Engineer: The target is an MmcQ/YjbR family DNA-binding protein from Desulfovibrio. The site spans a helical surface, its adjoining loops and the C-terminal tail, and the binder is a nanobody.

Target sequence: MPARGAILAYVREKFGTEPEYPWARYPHYAVLRHQQGRKWYALIMDVPPDRLGLAGDGPVEIINLKSDGALDLLISGTPGILPAYHMDKRHWVSILLDGGITPEELFALIDASHALTGGRAGGPRRHRMPLAK

Starting binder: ELQLVESGGGLVQAGGSLTVSCAASGRTFNIWILAWSRQAPGKERELVAGIRRNGEIFYADTVKGRFTISRDNAKNTLYLQMNSLKPEDTAMYYCAAVVFAVGTGEGVVYYWGQGTQVTVSG

Computed backbone of the complex, before any changes:
């Protein structure tokens, strides 16, 4: 199961990201952004479980990531992926860090969010067939 | 590159049964989710059923108890057995795959088939 420390080590090594903590009232909220520009590609939060429609005591840790394509498929098919908390639900998901996602799955989703939110990538990096309206 | 080809669609009367298939070929490793979605005319695409790599299965509430998803890993084929069909099940049925590409600039890649038409009359 991925821990915050493993995520931070991964993004530091791969993208050169150091976390930012812009809110004094929420000292554990970590913004991961591109070194060039100001775009966020991830937000790590600790939130009350009822804000996520979950039972339980004490805050749960999530990472918010941008995604596109079949969000319904990710949410239904991957443990611990939820409709976005606080972010645009059409383009973001929230992922419970203790919700059963594997490090391999999570790092792939982090890579996708980083690519979608910045960089010099030209065209789409995935194959999608247009569907009728 | 992964290719998905659906087959088995057709016309069936309400209350009947039909099985659709999806053959996966090409780059078939790292498939984390295989799923069926459907789209009726004038409606948005909706998820029907899926299987994770670890074998966990999920269904939309509208089909639970009537539809059964399965896979044959040796043939890289996904099946959807549809029983107790209703006119509301009429749609183009699409096979979809989610591929997690750890360590690449792509991260996650989605593949879609061309679809197979299921029409439920009566």
């Amino acid at each position: 199961m991925p821990a915050r420390g493993a995520i931070l080590a991964y993004v530091r090594e791969k993208f050169g990201t150091e976390p930012e903590y812009p809110w004094a009232r929420y000292p554990h909220y970590a913004v991961l952004r591109h070194q060039q520009g100001r775009k966020w590609y991830a937000l790590i939060m600790d939130v009350p479980p009822d804000r996520l429609g979950l039972a339980g005591d004490g805050p749960v840790e999530i990472i918010n990531l941008k995604s596109d394509g079949a969000l319904d498929l990710l949410i239904s098919g991957t443990p611990g992926i939820l409709p976005a908390y606080h972010m645009d639900k059409r383009h973001w998901v929230s992922i419970l860090l203790d919700g059963g996602i594997t490090p391999e799955e999570l790092f792939a989703l982090i890579d996708a969010s980083h690519a979608l939110t910045g960089g010099r990538a030209g065209g789409p990096r995935r194959h999608r067939m247009p569907l009728a309206k | 590159e992964l290719q998905l080809v659906e087959s088995g669609g057709g016309l069936v009367q309400a209350g009947g049964s039909l099985t659709v298939s999806c053959a996966a070929s090409g780059r078939t490793f790292n498939i984390w989710i295989l799923a069926w979605s459907r789209q009726a005319p004038g409606k948005e695409r909706e998820l029907v059923a899926g299987i994770r790599r670890n074998g966990e299965i999920f269904y939309a509430d509208t089909v639970k108890g009537r539809f059964t998803i399965s896979r044959d890993n040796a043939k890289n084929t996904l099946y959807l057995q549809m029983n107790s069909l209703k006119p509301e099940d009429t749609a183009m049925y699409y096979c979809a795959a989610v591929v997690f590409a750890v360590g690449t600039g792509e991260g996650v890649v989605y593949y879609w088939g061309q679809g197979t038409q299921v029409t439920v009359s009566g």

How do they fit together?

Analyst: Every structure and every effect on binding here is computed by a predictive model, not measured. Numbering is sequential along each chain and follows no antibody scheme. Binder L47, F58 and V98 cover the target helix around L73 to G77, while binder W32 and F100 meet the helix carrying E105. Binder Y111 and W112 reach the target's tail. This design is our first template.

Engineer: What does F to R at position 58, in CDR2, do?

Analyst: It is predicted to be damaging, so the template stays. The phenylalanine lies against target S76 and G77, whereas arginine only grazes G77. Binder R45 also loses its salt bridge to target D72. Glycine leaves the backbone exposed, and a flat ring probably covers it better than a flexible, charged chain.

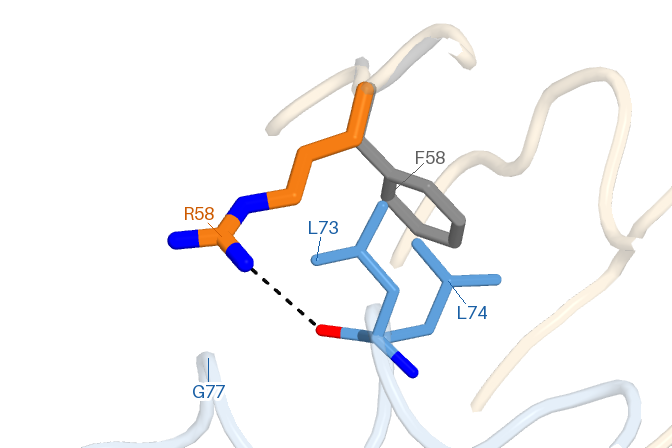
F to R at position 58, with the old side chain in gray overlaid on the new pose, the new one in orange, and target L73, L74 and G77 in blue. Each close-up shows one of several predicted models, with close polar atoms joined by dashes; the discussion ignores those that don't recur across predictions.

Engineer: And F to R at position 100, in CDR3?

Analyst: That is predicted to destabilize the complex greatly. F100 rests against target L74, E105 and A108, but with arginine the binder cannot be placed reliably. Despite the nearby acidic residues, this spot seems to prefer a nonpolar ring.

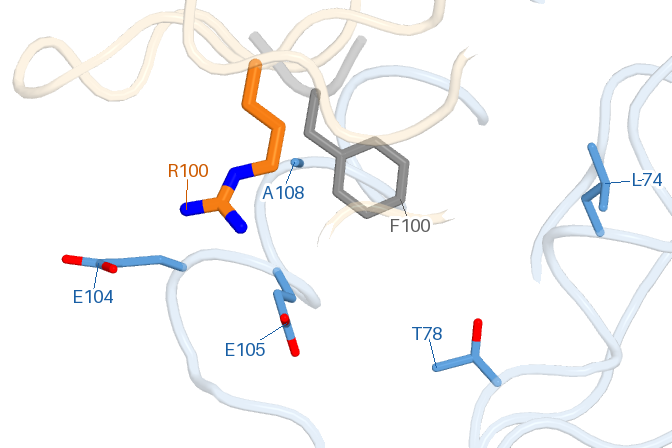
F to R at position 100, with target L74, E105 and A108.

Engineer: What about F to W at position 58?

Analyst: This substitution is predicted to be advantageous, and the design becomes the template. Tryptophan meets the same target residues, S76 and G77, and its broader ring plausibly covers them more fully.

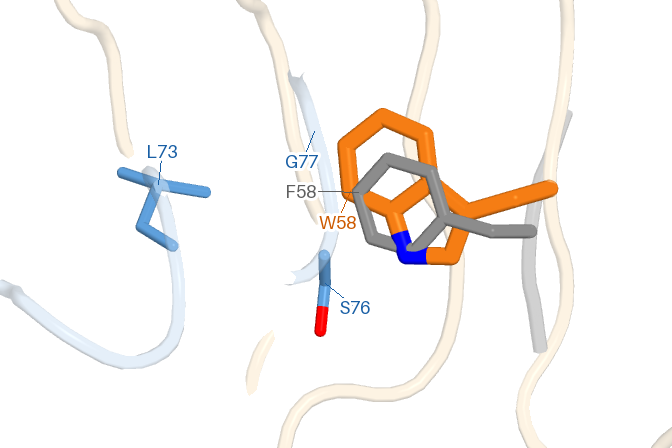
F to W at position 58, beside target L73, S76 and G77.

Engineer: How does Y to N at position 111, in CDR3, fare?

Analyst: It is predicted to be severely damaging. The tyrosine leans on H127 in the target's tail, and the variant has no dependable pose. A short amide may be unable to replace that ring contact.

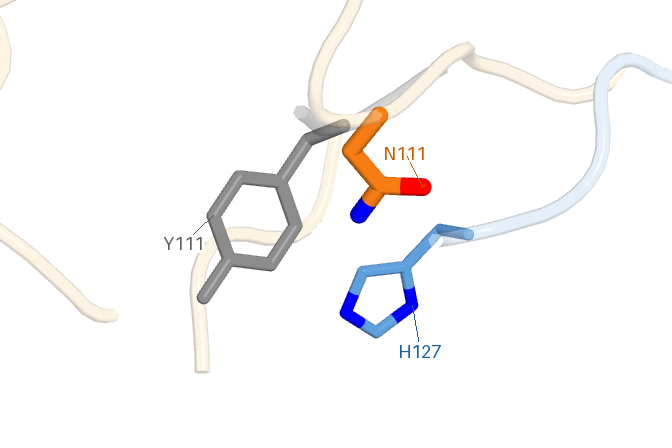
Y to N at position 111, overlaid on the template's pose, with target H127.

Engineer: Suppose CDR2 takes R to K at both positions 52 and 53.

Analyst: The pair is predicted to destabilize the complex, so both arginines stay. Position 52 trades packing against target G77 and P79 for a salt bridge to E105, while position 53 loses its salt bridge to target E104. Keeping the charge does not preserve the contacts, though neither substitution can be blamed alone.

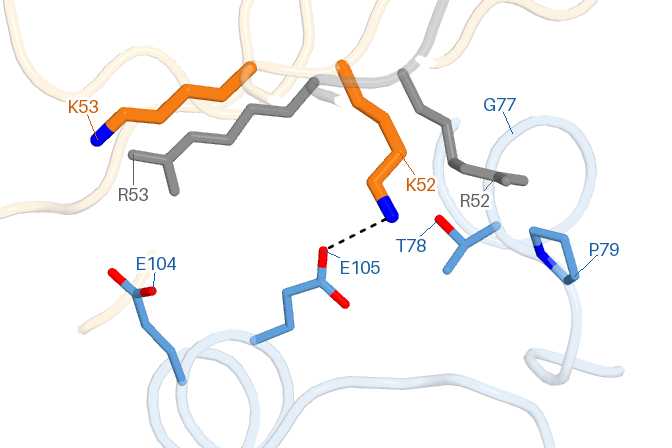
R to K at positions 52 and 53, with target G77, P79, E104 and E105.

Engineer: What happens with I to T at position 33, in CDR1?

Analyst: Heavy damage is predicted. In the template, I33 contacts target L73 and G77, while threonine merely brushes G77. The binder shifts, and its W32 loses target L74 and L109. The isoleucine's nonpolar bulk may help seat the neighbouring tryptophan.

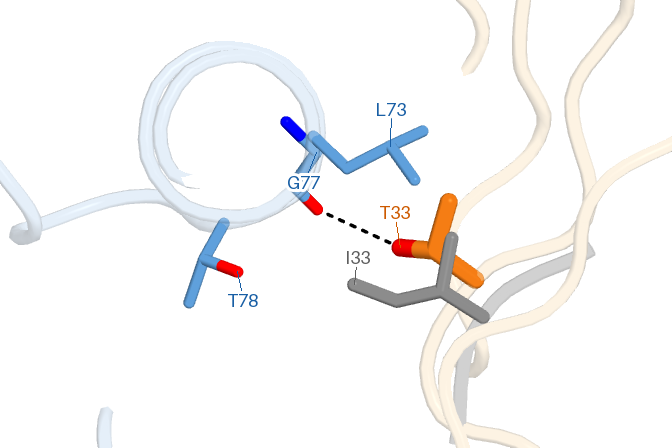
I to T at position 33, near target L73, G77 and T78.

Engineer: And W to Y at position 58 together with G to R at position 107?

Analyst: This design is predicted to be strongly destabilizing. Beforehand, W58 covers target S76 and G77, and G107 in CDR3 skims target A108, D111 and A112. Afterwards no reliable arrangement emerges. The smaller ring, crowding by arginine, or both could be responsible.

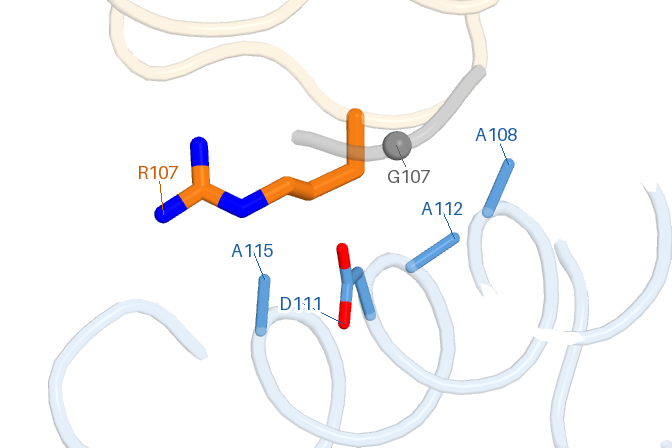
G to R at position 107, with target A108, D111, A112 and A115.

Engineer: What of W to K at position 32 with F to H at position 100?

Analyst: Together they are predicted to be very damaging. W32, in CDR1, lies against target L74, T78, E105 and L109 and hydrogen-bonds to E105, while F100 meets target E104, E105 and A108. The variant's placement is uncertain. Lost hydrophobic surface is a likely cause, but the effects cannot be separated.

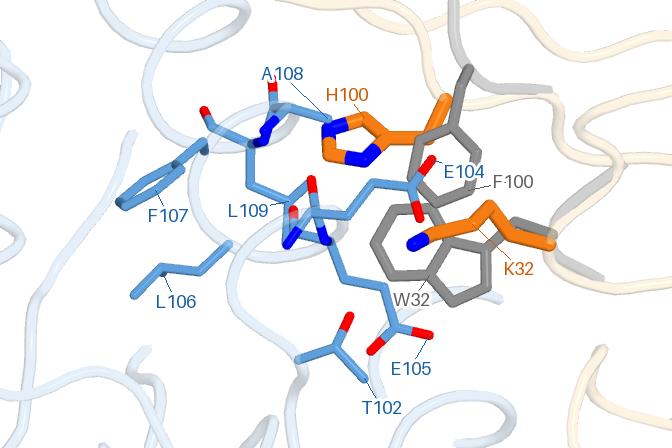
W to K at position 32 and F to H at position 100, overlaid on the template's pose, with target E104, E105, A108 and L109.

Engineer: How about I to H at position 33 plus R to T at position 52?

Analyst: The prediction is a far less stable complex. The original residues span target L73, G77 and P79, and their replacements yield no trustworthy pose. Histidine may fit poorly, or threonine may lack the reach.

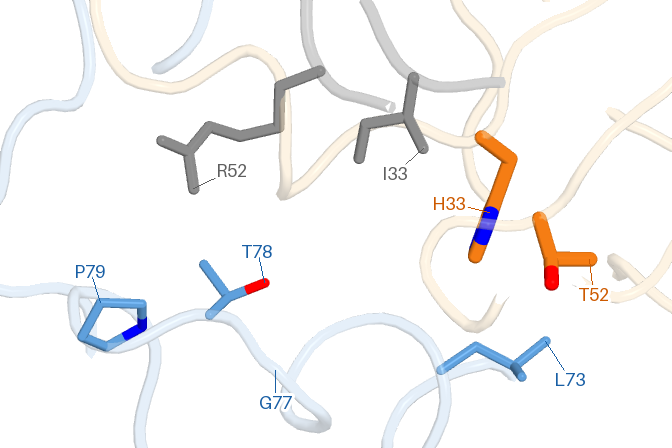
I to H at position 33 and R to T at position 52, with target L73, G77 and P79.

Engineer: What does R to N at position 53 do?

Analyst: It is predicted to stabilize the complex, and N53 joins W58 in the template. The salt bridge to target E104 disappears, and asparagine makes no lasting target contact. Binder I33 and Y110 also lose packing. The contacts do not explain the gain, but that salt bridge appears dispensable.

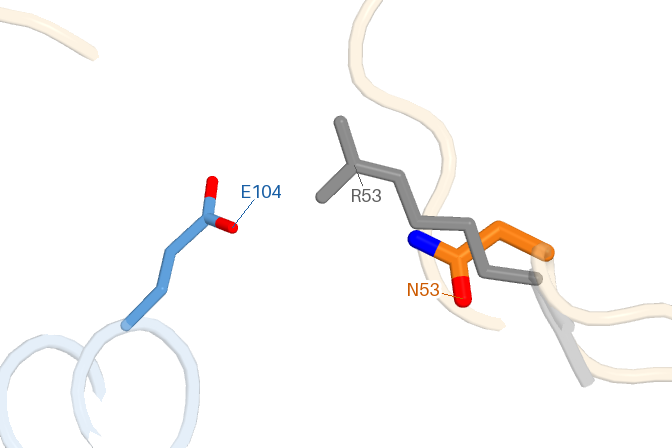
R to N at position 53, with target E104.

Engineer: And F to H at position 100 by itself?

Analyst: Even alone, it is predicted to be highly damaging. Here phenylalanine sits against target E105 and A108, whereas histidine contacts and hydrogen-bonds to E104. The new polar bond apparently cannot make up for the lost nonpolar packing.

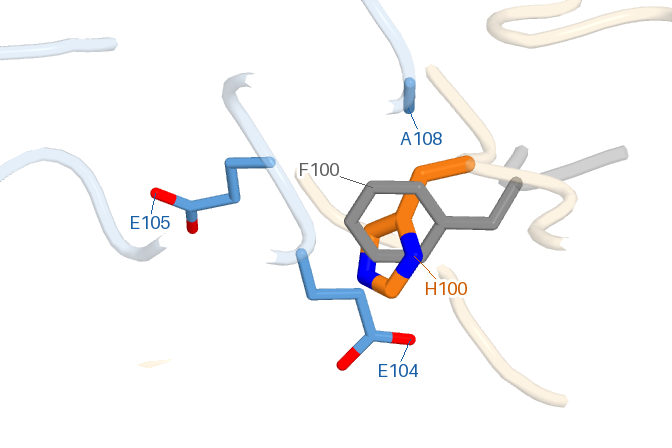
F to H at position 100, beside target E104, E105 and A108.

Engineer: Suppose CDR3 takes V to I at position 98 and Y to R at position 110.

Analyst: That combination is predicted to destabilize the complex severely. V98 touches target L73, and Y110 rests on target A70 while its backbone hydrogen-bonds to that of target R125 and H127. The variant has no reliable pose, so crowding at 98 and loss of the ring at 110 both remain possible causes.

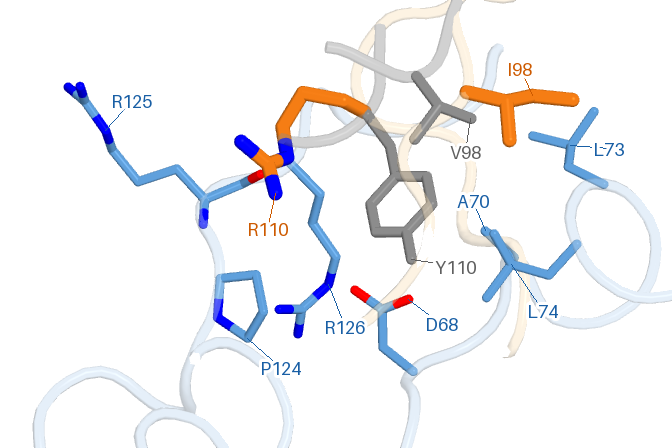
V to I at position 98 and Y to R at position 110, overlaid on the template's pose, with target A70, L73 and R125.

Engineer: What about I to T at position 57 with V to R at position 102?

Analyst: The pair is predicted to be advantageous, and both enter the template. Position 57, in CDR2, has no persistent target contact before or after. V102, in CDR3, has none either, but arginine reaches target Y10, F107 and A108, hydrogen-bonds to Y10 and forms a salt bridge with D111. That probably outweighs the like charge of nearby target K14 and the lost bridge between binder R45 and target D72, although no design separates the two substitutions.

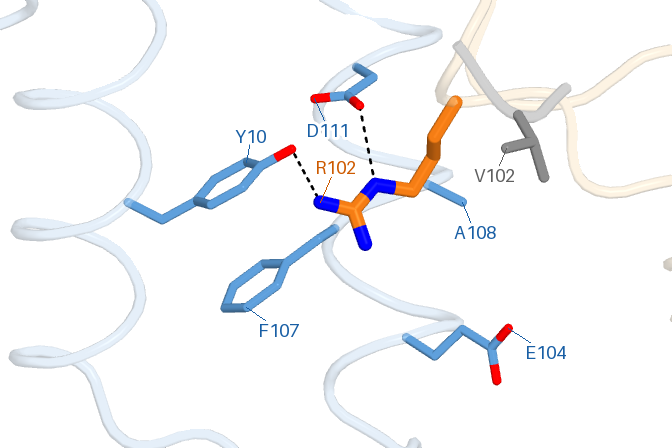
V to R at position 102, with target Y10, F107, A108 and D111.

Engineer: How does G to I at position 107 turn out?

Analyst: It is predicted to be very damaging. Glycine sits lightly against target A108, D111 and A112, while isoleucine ends up grazing H127 and M129 in a shifted pose. Binder L47 loses target L73, and binder F100 loses target E104. The loop may need glycine's small size or backbone freedom.

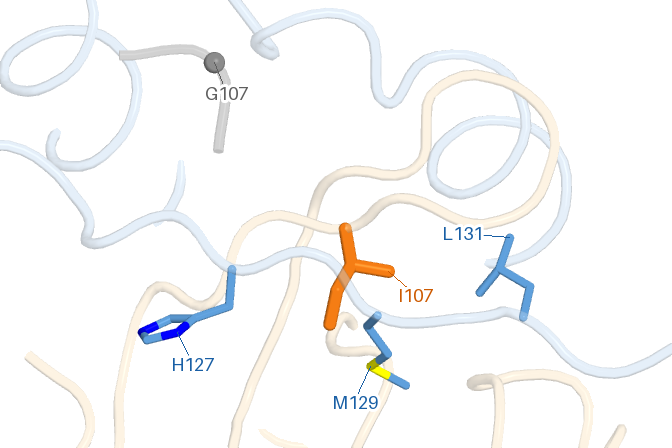
G to I at position 107, with the old binder overlaid on the new pose, near target H127, M129 and L131.

Engineer: And V to W at position 109, also in CDR3?

Analyst: That is predicted to be tolerated, with no clear gain, so the template keeps valine. V109 only brushes target H127, and tryptophan finds no steady partner. A few contacts change elsewhere, but this side chain seems to contribute little to the interface.

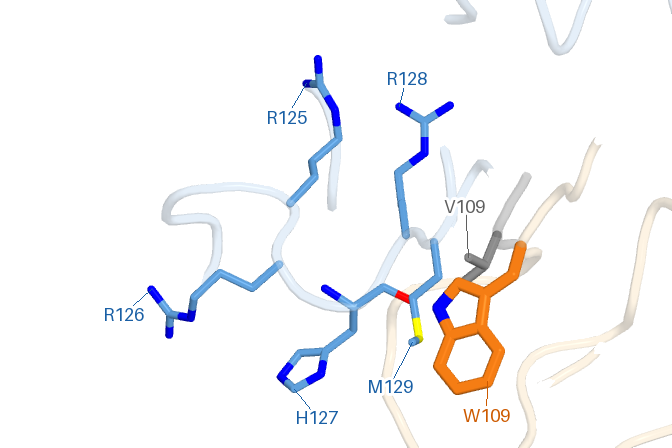
V to W at position 109, beside target R125 through M129.

Engineer: What does F to N at position 100 do?

Analyst: A large destabilization is predicted. The ring's contacts with target E104, E105 and A108 give way to an uncertain pose. As with arginine and histidine, a more polar side chain seems a poor substitute.

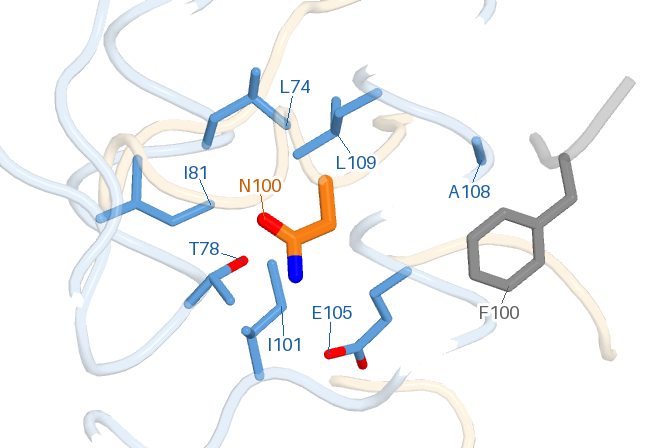
F to N at position 100, overlaid on the template's pose, with target L74, E105, A108 and L109.

Engineer: Which design is best overall?

Analyst: The one carrying N53, T57, W58 and R102. It is predicted to form a far more stable complex than the start, with a confidently modelled interface.

Its sequence: ELQLVESGGGLVQAGGSLTVSCAASGRTFNIWILAWSRQAPGKERELVAGIRNNGETWYADTVKGRFTISRDNAKNTLYLQMNSLKPEDTAMYYCAAVVFARGTGEGVVYYWGQGTQVTVSG

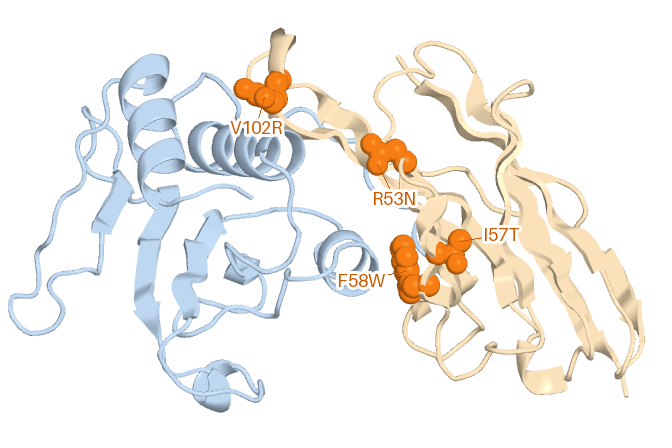
The whole final complex, with the target in pale blue, the binder in pale orange and the side chains that differ from the start as orange spheres.

Engineer: So what does this target want from a binder?

Analyst: The predictions favor large hydrophobic rings on its helices: binder W32 against target L74, E105 and L109, binder F100 against target E104, E105 and A108, and binder W58 over target S76 and G77. They also favor keeping binder I33, G107 and Y111. Binder R102 reaching target Y10 and D111 looks useful, as do binder R52, V98 and Y110, but the evidence for these, as for W32, comes from paired substitutions. Binder position 53 does better with asparagine than arginine, and 109 tolerates extra bulk. The predictions argue against polar replacements at 100, arginine at 58, threonine at 33, asparagine at 111 and bulk at 107, and against assuming that a new hydrogen bond or salt bridge will repay lost packing.